The surface that this antibody Fv covers on the yeast mitochondrial Cx9C motif-containing protein 4 is built from helices and adjoining loops. It mixes aliphatic and aromatic side chains with amides, charged groups and a stretch of prolines and cysteines.

The target sequence is: MAQQTPSCKPQACAIQNCLFSNNYNESRCDQAINDLYRCCEKFYKETNSKGVTPCCPKPDLLRTKMTQRGLQEE

The starting design is: VH: QVQLVQSGAEVKKPGASVKVSCKGSGYTYTDYRIHWVRQAPGQRLEWIGEIGFKKGQTRYNQKFKGRVTLTVDISASTAYMELSSLRSEDTAVYYCARQDVFDPKDFIWGQGTLVTVSS VL: DVVMTQSPLSLPVTPGEPASISCRSSQSFEEGYGINFLNWYLQKPGQSPQLLIYGVSDRASGVPDRFSGSGSGTDFTLKISRVEAEDVGVYYCMQSMQAPNTFGQGTKVEIK

Predicted starting complex, target first:
């Protein structure tokens, strides 16, 4: 059976849905993007940066992306 | 049960237009993304564009921009693809495919519509 | 456009044996949001395509667990742990990170 650990798939899906609904205008989707990155930050904290998921950037890239957006790092 | 039913095969001359329909169900309660994809004989799949069923928002492959128009008729639960200024290279099977916006594991395809462009 | 390159293009297999299909993109999926929007489709002979794998590794409804996907960045793989006769057809990867969505050339899997 599938893992019971929460994942960031809902947040990744929310980005796609937001972009779709807003003609792929990224600036209208900042909240959804930020929500994904915060979910990914929590995911890596809970897996000691050893977890892997296609829904999240790798840890180093996540830090870069969050810094670029002015979000608090881990 | 959800099924996508496309309109029948078409034979067209160069310079004409074709409009392919794609009828489904369940649109009252769920928003869907409708993709249009074609496959020329012996060739790979080629994405044409997509349209949001409830709001009609579109995204096109620029290769086809200016010749393709995607529309929806909400009351008929039907999406349409119209391709104009047809050329022999547009001969292909045209598919609609439907993606549930909230459930990405559900992605279904119509049966395909052969469009033949010949002089 | 992002070019998707599959390898091999033809894959004769013996039932019961594993199979592996590679898909490589001309641009890294990590350049955007760092999310890997990569799907796999199977087109069985005479049929429309069907979704097998979405989001690199998640199986679509009704897809057996002998199918698995992996990869990130530019390199992605579809594996079939034990090929069955019903698995014949053409397998396509597709990226949906950047418009236009683009497919690989296809990998024809057939029984030898």
């Amino acid at each position: 059976m599938a893992q019971q650990t929460p994942s960031c798939k809902p947040q990744a899906c929310a980005i796609q849905n937001c972009l779709f609904s807003n003609n792929y205008n990224e600036s209208r989707c900042d909240q959804a993007i930020n929500d994904l990155y915060r979910c990914c930050e929590k995911f890596y904290k809970e897996t000691n940066s050893k977890g892997v998921t296609p829904c999240c950037p790798k840890p180093d890239l996540l830090r870069t992306k969050m810094t670029q957006r002015g979000l608090q790092e881990e | 049960q959800v099924q996508l039913v496309q309109s029948g095969a078409e034979v067209k001359k160069p310079g004409a237009s074709v409009k392919v329909s794609c009828k489904g169900s369940g649109y009252t309660y769920t928003d869907y993304r409708i993709h249009w994809v074609r496959q020329a004989p012996g060739q790979r799949l080629e994405w044409i564009g997509e349209i949001g069923f409830k709001k009609g928002q579109t995204r096109y492959n620029q290769k086809f921009k200016g010749r393709v128009t995607l529309t929806v008729d909400i009351s008929a639960s039907t999406a349409y693809m119209e391709l104009s200024s047809l050329r022999s290279e547009d001969t292909a099977v045209y598919y609609c495919a439907r993606q549930d916006v909230f459930d990405p594991k559900d992605f279904i395809w119509g049966q395909g519509t052969l469009v033949t462009v010949s002089s | 456009d992002v070019v998707m390159t599959q390898s091999p293009l033809s894959l004769p297999v013996t039932p019961g044996e594993p199979a592996s299909i590679s898909c490589r993109s001309s641009q890294s999926f990590e350049e955007g949001y760092g999310i890997n929007f990569l799907n796999w489709y199977l087109q069985k002979p005479g049929q429309s395509p069907q979704l097998l794998i979405y989001g690199v590794s998640d199986r679509a409804s009704g897809v057996p667990d002998r199918f698995s996907g992996s990869g990130s960045g530019t390199d992605f793989t579809l594996k079939i742990s034990r090929v069955e006769a019903e698995d014949v057809g053409v397998y396509y990867c597709m990226q949906s990170m950047q418009a236009p969505n683009t497919f690989g050339q296809g990998t024809k899997v057939e029984i030898k």

Every structure and change in binding described here is a computational prediction rather than an experimental observation. Binder residues are labelled heavy or light, and all others belong to the target. Numbering runs sequentially along each chain. Each trial modifies the working design, the best found so far.

In the first trial, the light Ser57Ala variant looks like neither a better nor a worse predicted binder than the start. Neither has a reliable placement on the target, so contacts cannot be assigned to this CDR-L2 position. Serine stays.

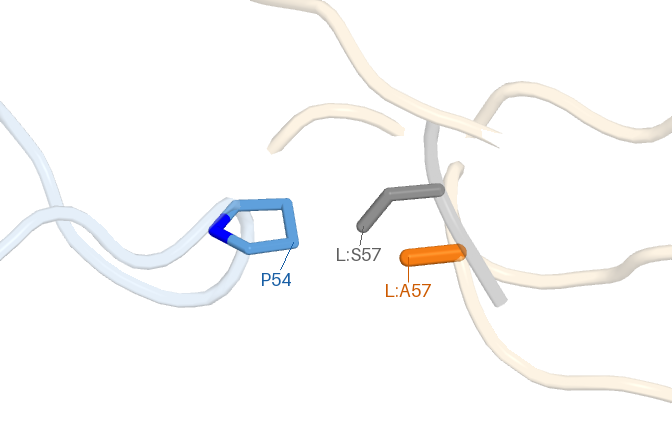
Light Ser57Ala is shown with target Pro54, the old side chain in gray, the new in orange and the target in blue. Dashes in these pictures mark polar contacts in a single prediction; some don't hold up in repeat predictions, and the text doesn't count them.

Carrying heavy Val101Ile + light Tyr54Glu + light Ala99Pro, the binder is predicted to attach far more firmly. A defined complex now emerges. The backbone of heavy Ile101 in CDR-H3 hydrogen-bonds to Asn17, light Glu54 in the framework forms a salt bridge with Lys9, and light Pro99 in CDR-L3 rests against Tyr24. Opposite charges and ring-to-ring packing are both plausible anchors, though this trial cannot apportion credit. All three mutations enter the working design.

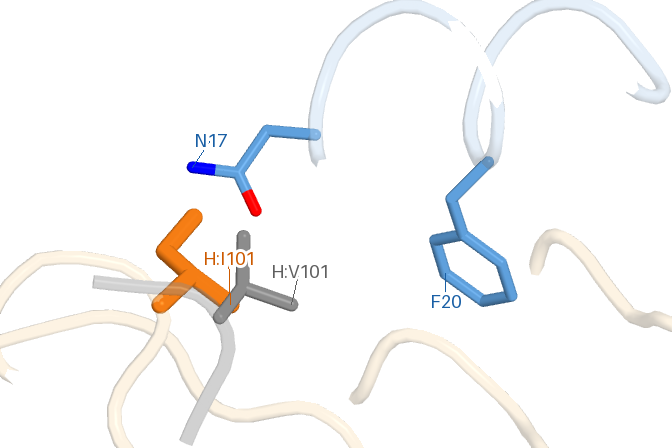
Heavy Val101Ile is shown with target Asn17 and Phe20.

Against the working design, heavy Tyr29Ser + heavy Ile101Val + light Glu54Tyr + light Pro99Ala likely loses heavily on predicted binding. Heavy Tyr29 in CDR-H1 has no lasting contact to give up, but the other mutations undo the substitutions facing Asn17, Lys9 and Tyr24. The binder's placement becomes uncertain again.

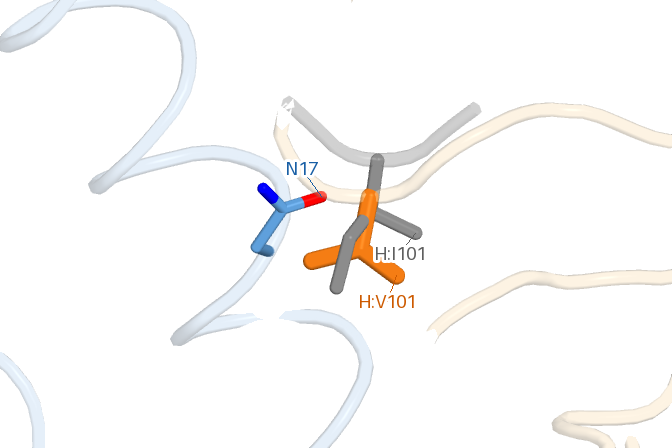
Heavy Ile101Val is shown with target Asn17.

The binder is next changed by heavy Ile101Val + heavy Phe102Leu + light Glu54Tyr + light Pro99Ala. What follows for computed binding is severe impairment. Heavy Val101 keeps the backbone bond to Asn17, and heavy position 102 makes no steady contact either way. However, light Tyr54 only grazes Lys9, light Ala99 leaves Tyr24, and heavy Arg59 comes off Phe20. This pattern suggests that the light-chain reversions matter most.

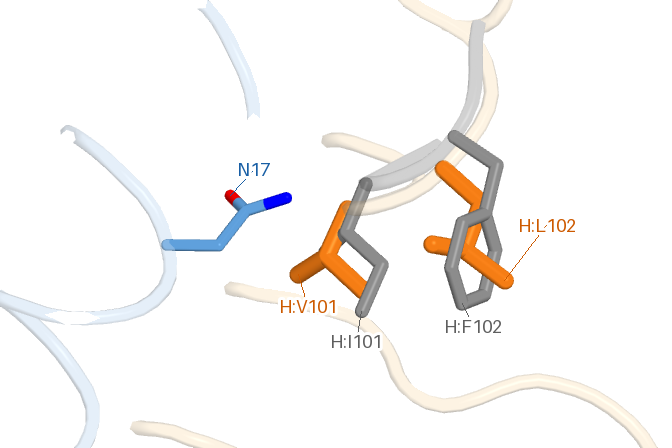
Heavy Ile101Val and heavy Phe102Leu appear with target Asn17.

It seems that heavy Ile51Asn + heavy Arg59Ser + light Tyr33Trp is inconsequential for predicted binding. Heavy position 51 remains at the fringe of Phe20. Heavy Ser59 retains Phe20 but lacks arginine's contacts with Asn23 and Tyr24, while heavy Glu50 gains a hydrogen bond to Tyr24. Light Trp33 loses Ile15 yet preserves packing against Leu19, Glu26 and Ile33 and the backbone bond to Tyr37, so another aromatic ring appears tolerable here. The working design is unchanged.

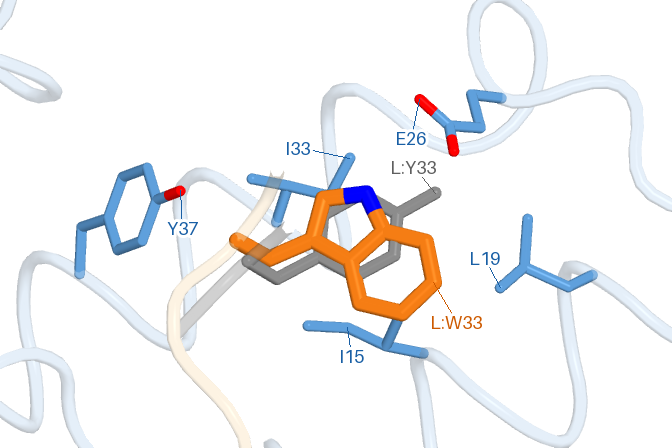
Light Tyr33Trp appears with target Ile15, Leu19, Glu26, Ile33 and Tyr37.

The heavy Glu50Val + heavy Gln57Glu + heavy Arg59Lys + light Ile35Thr variant looks like a better binder in the model. In CDR-H2, heavy Val50 and heavy Glu57 lie against Phe20 as their predecessors do, while heavy Lys59 keeps Tyr24 but gives up Phe20 and Asn23. Light Thr35 still meets Ala12, Leu36 and Cys55. Elsewhere, heavy Arg33 gains packing against Asn17, and light Glu30 loses its salt bridge to Lys58. Valine may suit the nonpolar Phe20 ring better than a carboxylate does. All four mutations are carried forward.

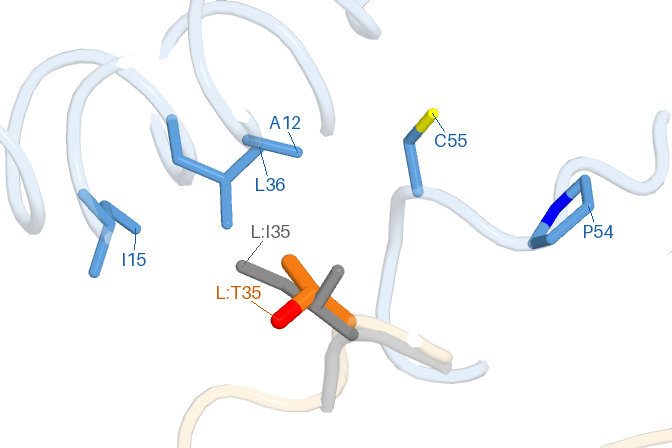
Light Ile35Thr appears with target Ala12, Ile15, Leu36, Pro54 and Cys55.

With heavy Arg33Asn + heavy Lys59Tyr + light Glu54Gly + light Asp58Trp, the binder is expected to hold far less firmly. Both light-chain salt bridges to Lys9 vanish, as do the hydrogen bonds from heavy positions 33 and 101 to Asn17 and from light Asn36 to the Pro54 backbone. Heavy Tyr59 spreads over Phe20, Asn23 and Tyr24, and light Trp58 over Lys9, Pro54 and Cys55, but this added packing apparently cannot replace the polar pairings.

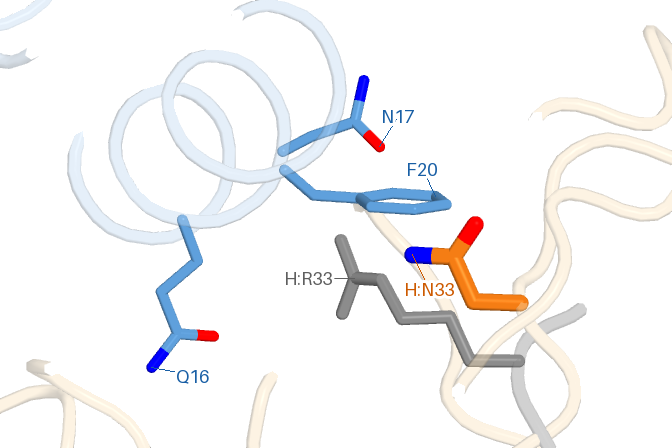
Heavy Arg33Asn is shown with target Gln16, Asn17 and Phe20.

Against the working design, heavy Pro104Glu likely loses on modelled binding. Either residue touches Cys13, but contacts shift elsewhere. New polar links reach Asn23, Lys58 and Pro54, while heavy Arg33 stops packing against Asn17 and the backbone bonds from light Gly32 to Lys65 and light Tyr33 to Tyr37 disappear. Proline's rigidity in CDR-H3 may help seat the whole binder.

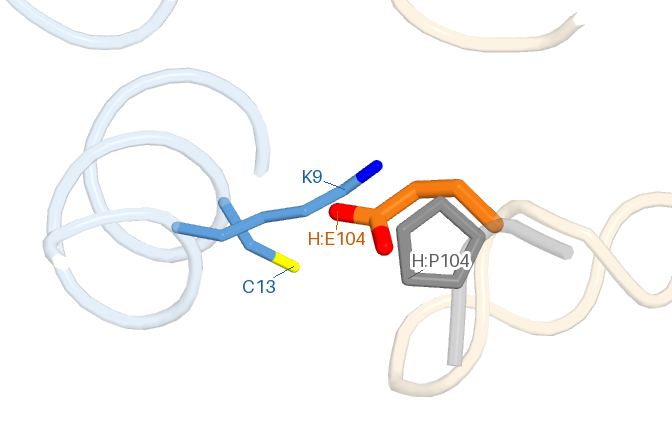
Heavy Pro104Glu is shown with target Lys9 and Cys13.

The next change is heavy Val50Glu, and the predicted consequence is a large impairment. Valine's packing against Phe20 gives way to a complex with no dependable arrangement, possibly because burying a charge beside the ring is costly. An earlier working design accommodates this glutamate, so the penalty may depend on neighbours such as the newer heavy Glu57.

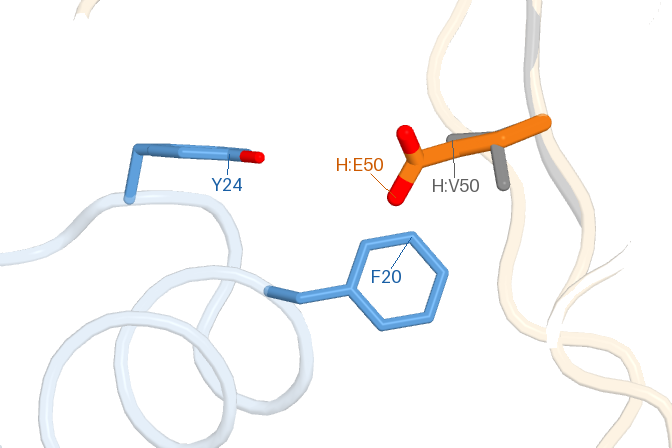
Heavy Val50Glu, overlaid on the earlier design's pose, appears with target Phe20 and Tyr24.

Placed in the working design, heavy Arg33Met + heavy Lys59Val + light Glu54Tyr seems strongly unfavorable to computed binding. The mutations remove the arginine that hydrogen-bonds to Asn17, the lysine lying along Tyr24 and the glutamate paired with Lys9. The variant cannot be placed reliably, and the individual costs remain unresolved.

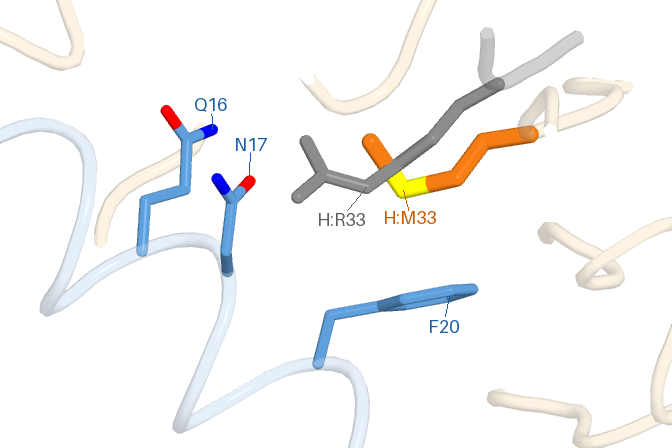
Heavy Arg33Met appears with target Gln16, Asn17 and Phe20.

The heavy Gly52Phe + light Tyr33Lys + light Pro99Phe variant looks like a far worse predicted binder. It adds bulk at the edge of Phe20, puts a charge where tyrosine meets Ile15, Leu19 and Ile33, and replaces the compact ring against Tyr24. Crowding and lost nonpolar packing are possible causes, but no trustworthy structure emerges to distinguish them.

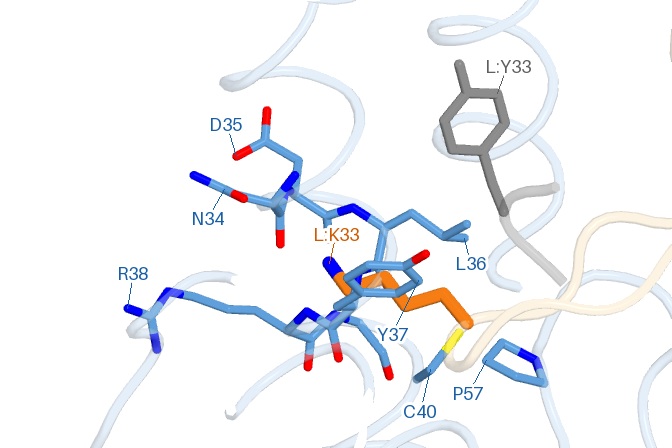
Light Tyr33Lys, overlaid on the earlier design's pose, appears with target Asn34 through Cys40 and Pro57.

Carrying heavy Arg33Gly + heavy Ile101Leu + light Gly34Ala + light Phe37Gly, the binder is predicted to attach much less firmly. It also sits differently on the target. The heavy-chain bonds to Asn17 are gone, light Ala34 leaves the loop from Pro54 to Pro57, and light Gly37 merely brushes Ser27, whereas phenylalanine covers Ala12 and Gln16. Removing two large side chains probably deprives the original orientation of support.

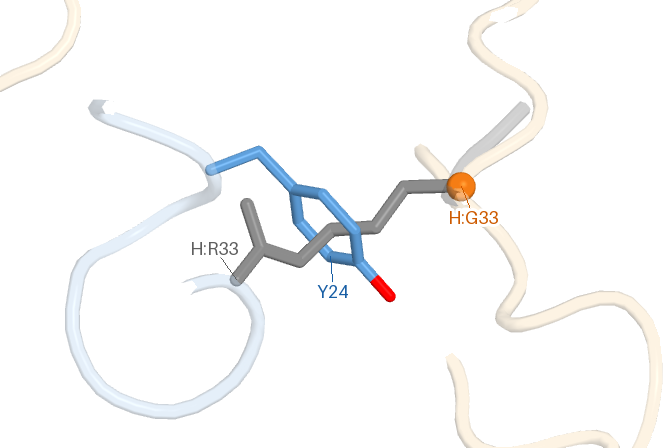
Heavy Arg33Gly appears with target Tyr24, the old binder overlaid on the new pose.

Against the working design, light Glu54Tyr alone likely loses by a wide margin on predicted binding. Tyrosine cannot form the salt bridge to Lys9 and finds no steady partner. Contacts with Cys13, Leu19 and Lys65 also lapse, despite gains at Asn23 and Ala12. This trial isolates the framework glutamate as important, most plausibly through its charge.

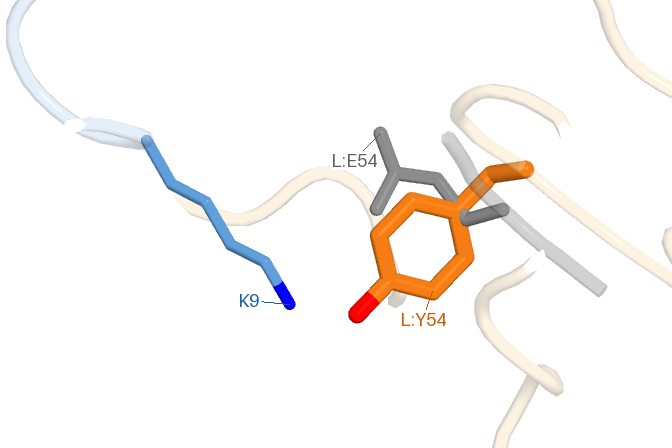
Light Glu54Tyr is shown with target Lys9.

The binder is changed by light Tyr33Glu, and modelled binding is greatly impaired. Tyrosine lies against Ile15, Leu19, Glu26 and Ile33, whereas the variant has no well-defined placement. A carboxylate presumably suits this largely nonpolar patch poorly and may be repelled by Glu26.

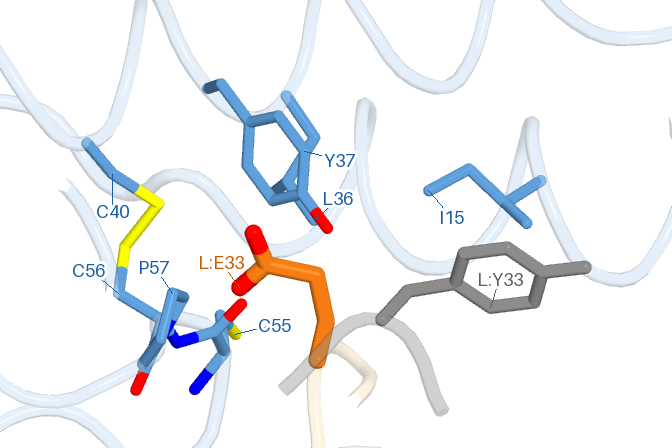
Light Tyr33Glu, overlaid on the earlier design's pose, appears with target residues including Ile15, Leu36 and Tyr37.

It seems that heavy Val50Ile + light Glu30Thr + light Gly34Asn is unfavorable to predicted binding. Heavy Ile50 still meets Phe20, but light Thr30 scarcely reaches Leu61, and light Asn34 loses glycine's faint contact with the Pro54 loop. CDR-L1 also gives up packing against Leu19 and backbone bonds to Tyr37 and Lys65. New contacts at Asn23, Pro54 and Cys55 apparently do not compensate.

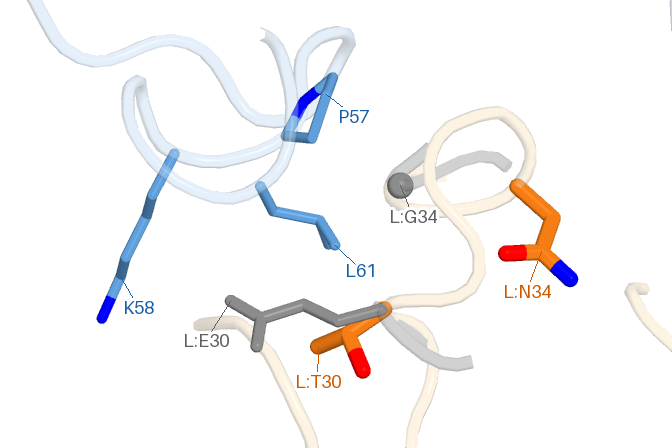
Light Glu30Thr and light Gly34Asn appear with target Pro57, Lys58 and Leu61.

The light Ser57Asp variant looks like a better predicted binder than the working design. Serine only skims Pro54, whereas aspartate packs against it, and light Thr35 gains a hydrogen bond to the Cys55 backbone. No new salt bridge appears, so the benefit may come from a closer fit to this loop. The mutation is kept.

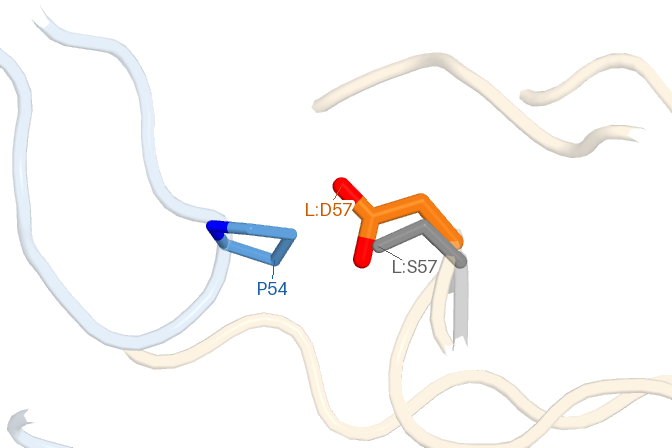
Light Ser57Asp is shown with target Pro54.

Carrying light Gly34Arg, the binder is expected to attach less firmly. Glycine lightly touches Pro54, Cys56 and Pro57, while arginine makes no stable contact. Light Glu30 loses Leu61 and Lys65, and light Thr35 loses its bond to Cys55. As with alanine and asparagine here, a side chain may disturb the close approach of CDR-L1. Glycine stays.

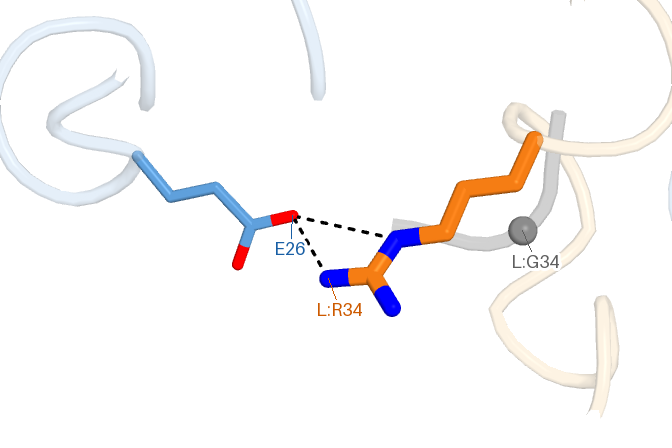
Light Gly34Arg appears with target Glu26, the old binder overlaid on the new pose.

The best design overall carries heavy Glu50Val + heavy Gln57Glu + heavy Arg59Lys + heavy Val101Ile + light Ile35Thr + light Tyr54Glu + light Ser57Asp + light Ala99Pro. It has a confidently modelled interface and is predicted to bind far better than the start.

Its sequence is: VH: QVQLVQSGAEVKKPGASVKVSCKGSGYTYTDYRIHWVRQAPGQRLEWIGVIGFKKGETKYNQKFKGRVTLTVDISASTAYMELSSLRSEDTAVYYCARQDIFDPKDFIWGQGTLVTVSS VL: DVVMTQSPLSLPVTPGEPASISCRSSQSFEEGYGTNFLNWYLQKPGQSPQLLIEGVDDRASGVPDRFSGSGSGTDFTLKISRVEAEDVGVYYCMQSMQPPNTFGQGTKVEIK

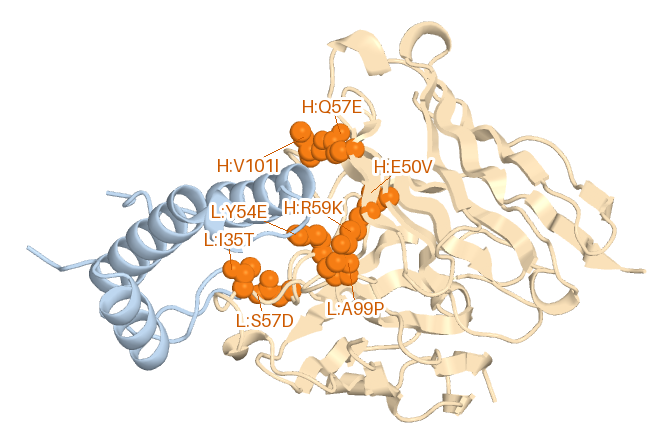
The final complex shows the target in pale blue and the binder in pale orange, with side chains that differ from the start as orange spheres.

For this target, the predictions favor acidic residues at light 54 and 58 facing Lys9, an aromatic ring at light 33 against the Leu19 patch, and a nonpolar residue such as valine at heavy 50 beside Phe20. They also favor aspartate at light 57 against Pro54, glycine at light 34 and proline at heavy 104. Heavy Arg33 and the heavy Ile101 backbone at Asn17, light Phe37 at Ala12 and Gln16, and heavy Lys59 and light Pro99 at Tyr24 support the interface, although they, like light Asp58, are tested only in combinations. The predictions argue against placing carboxylates at heavy 50, heavy 104 or light 33, adding a side chain at light 34, or trading the salt bridges to Lys9 for aromatic bulk.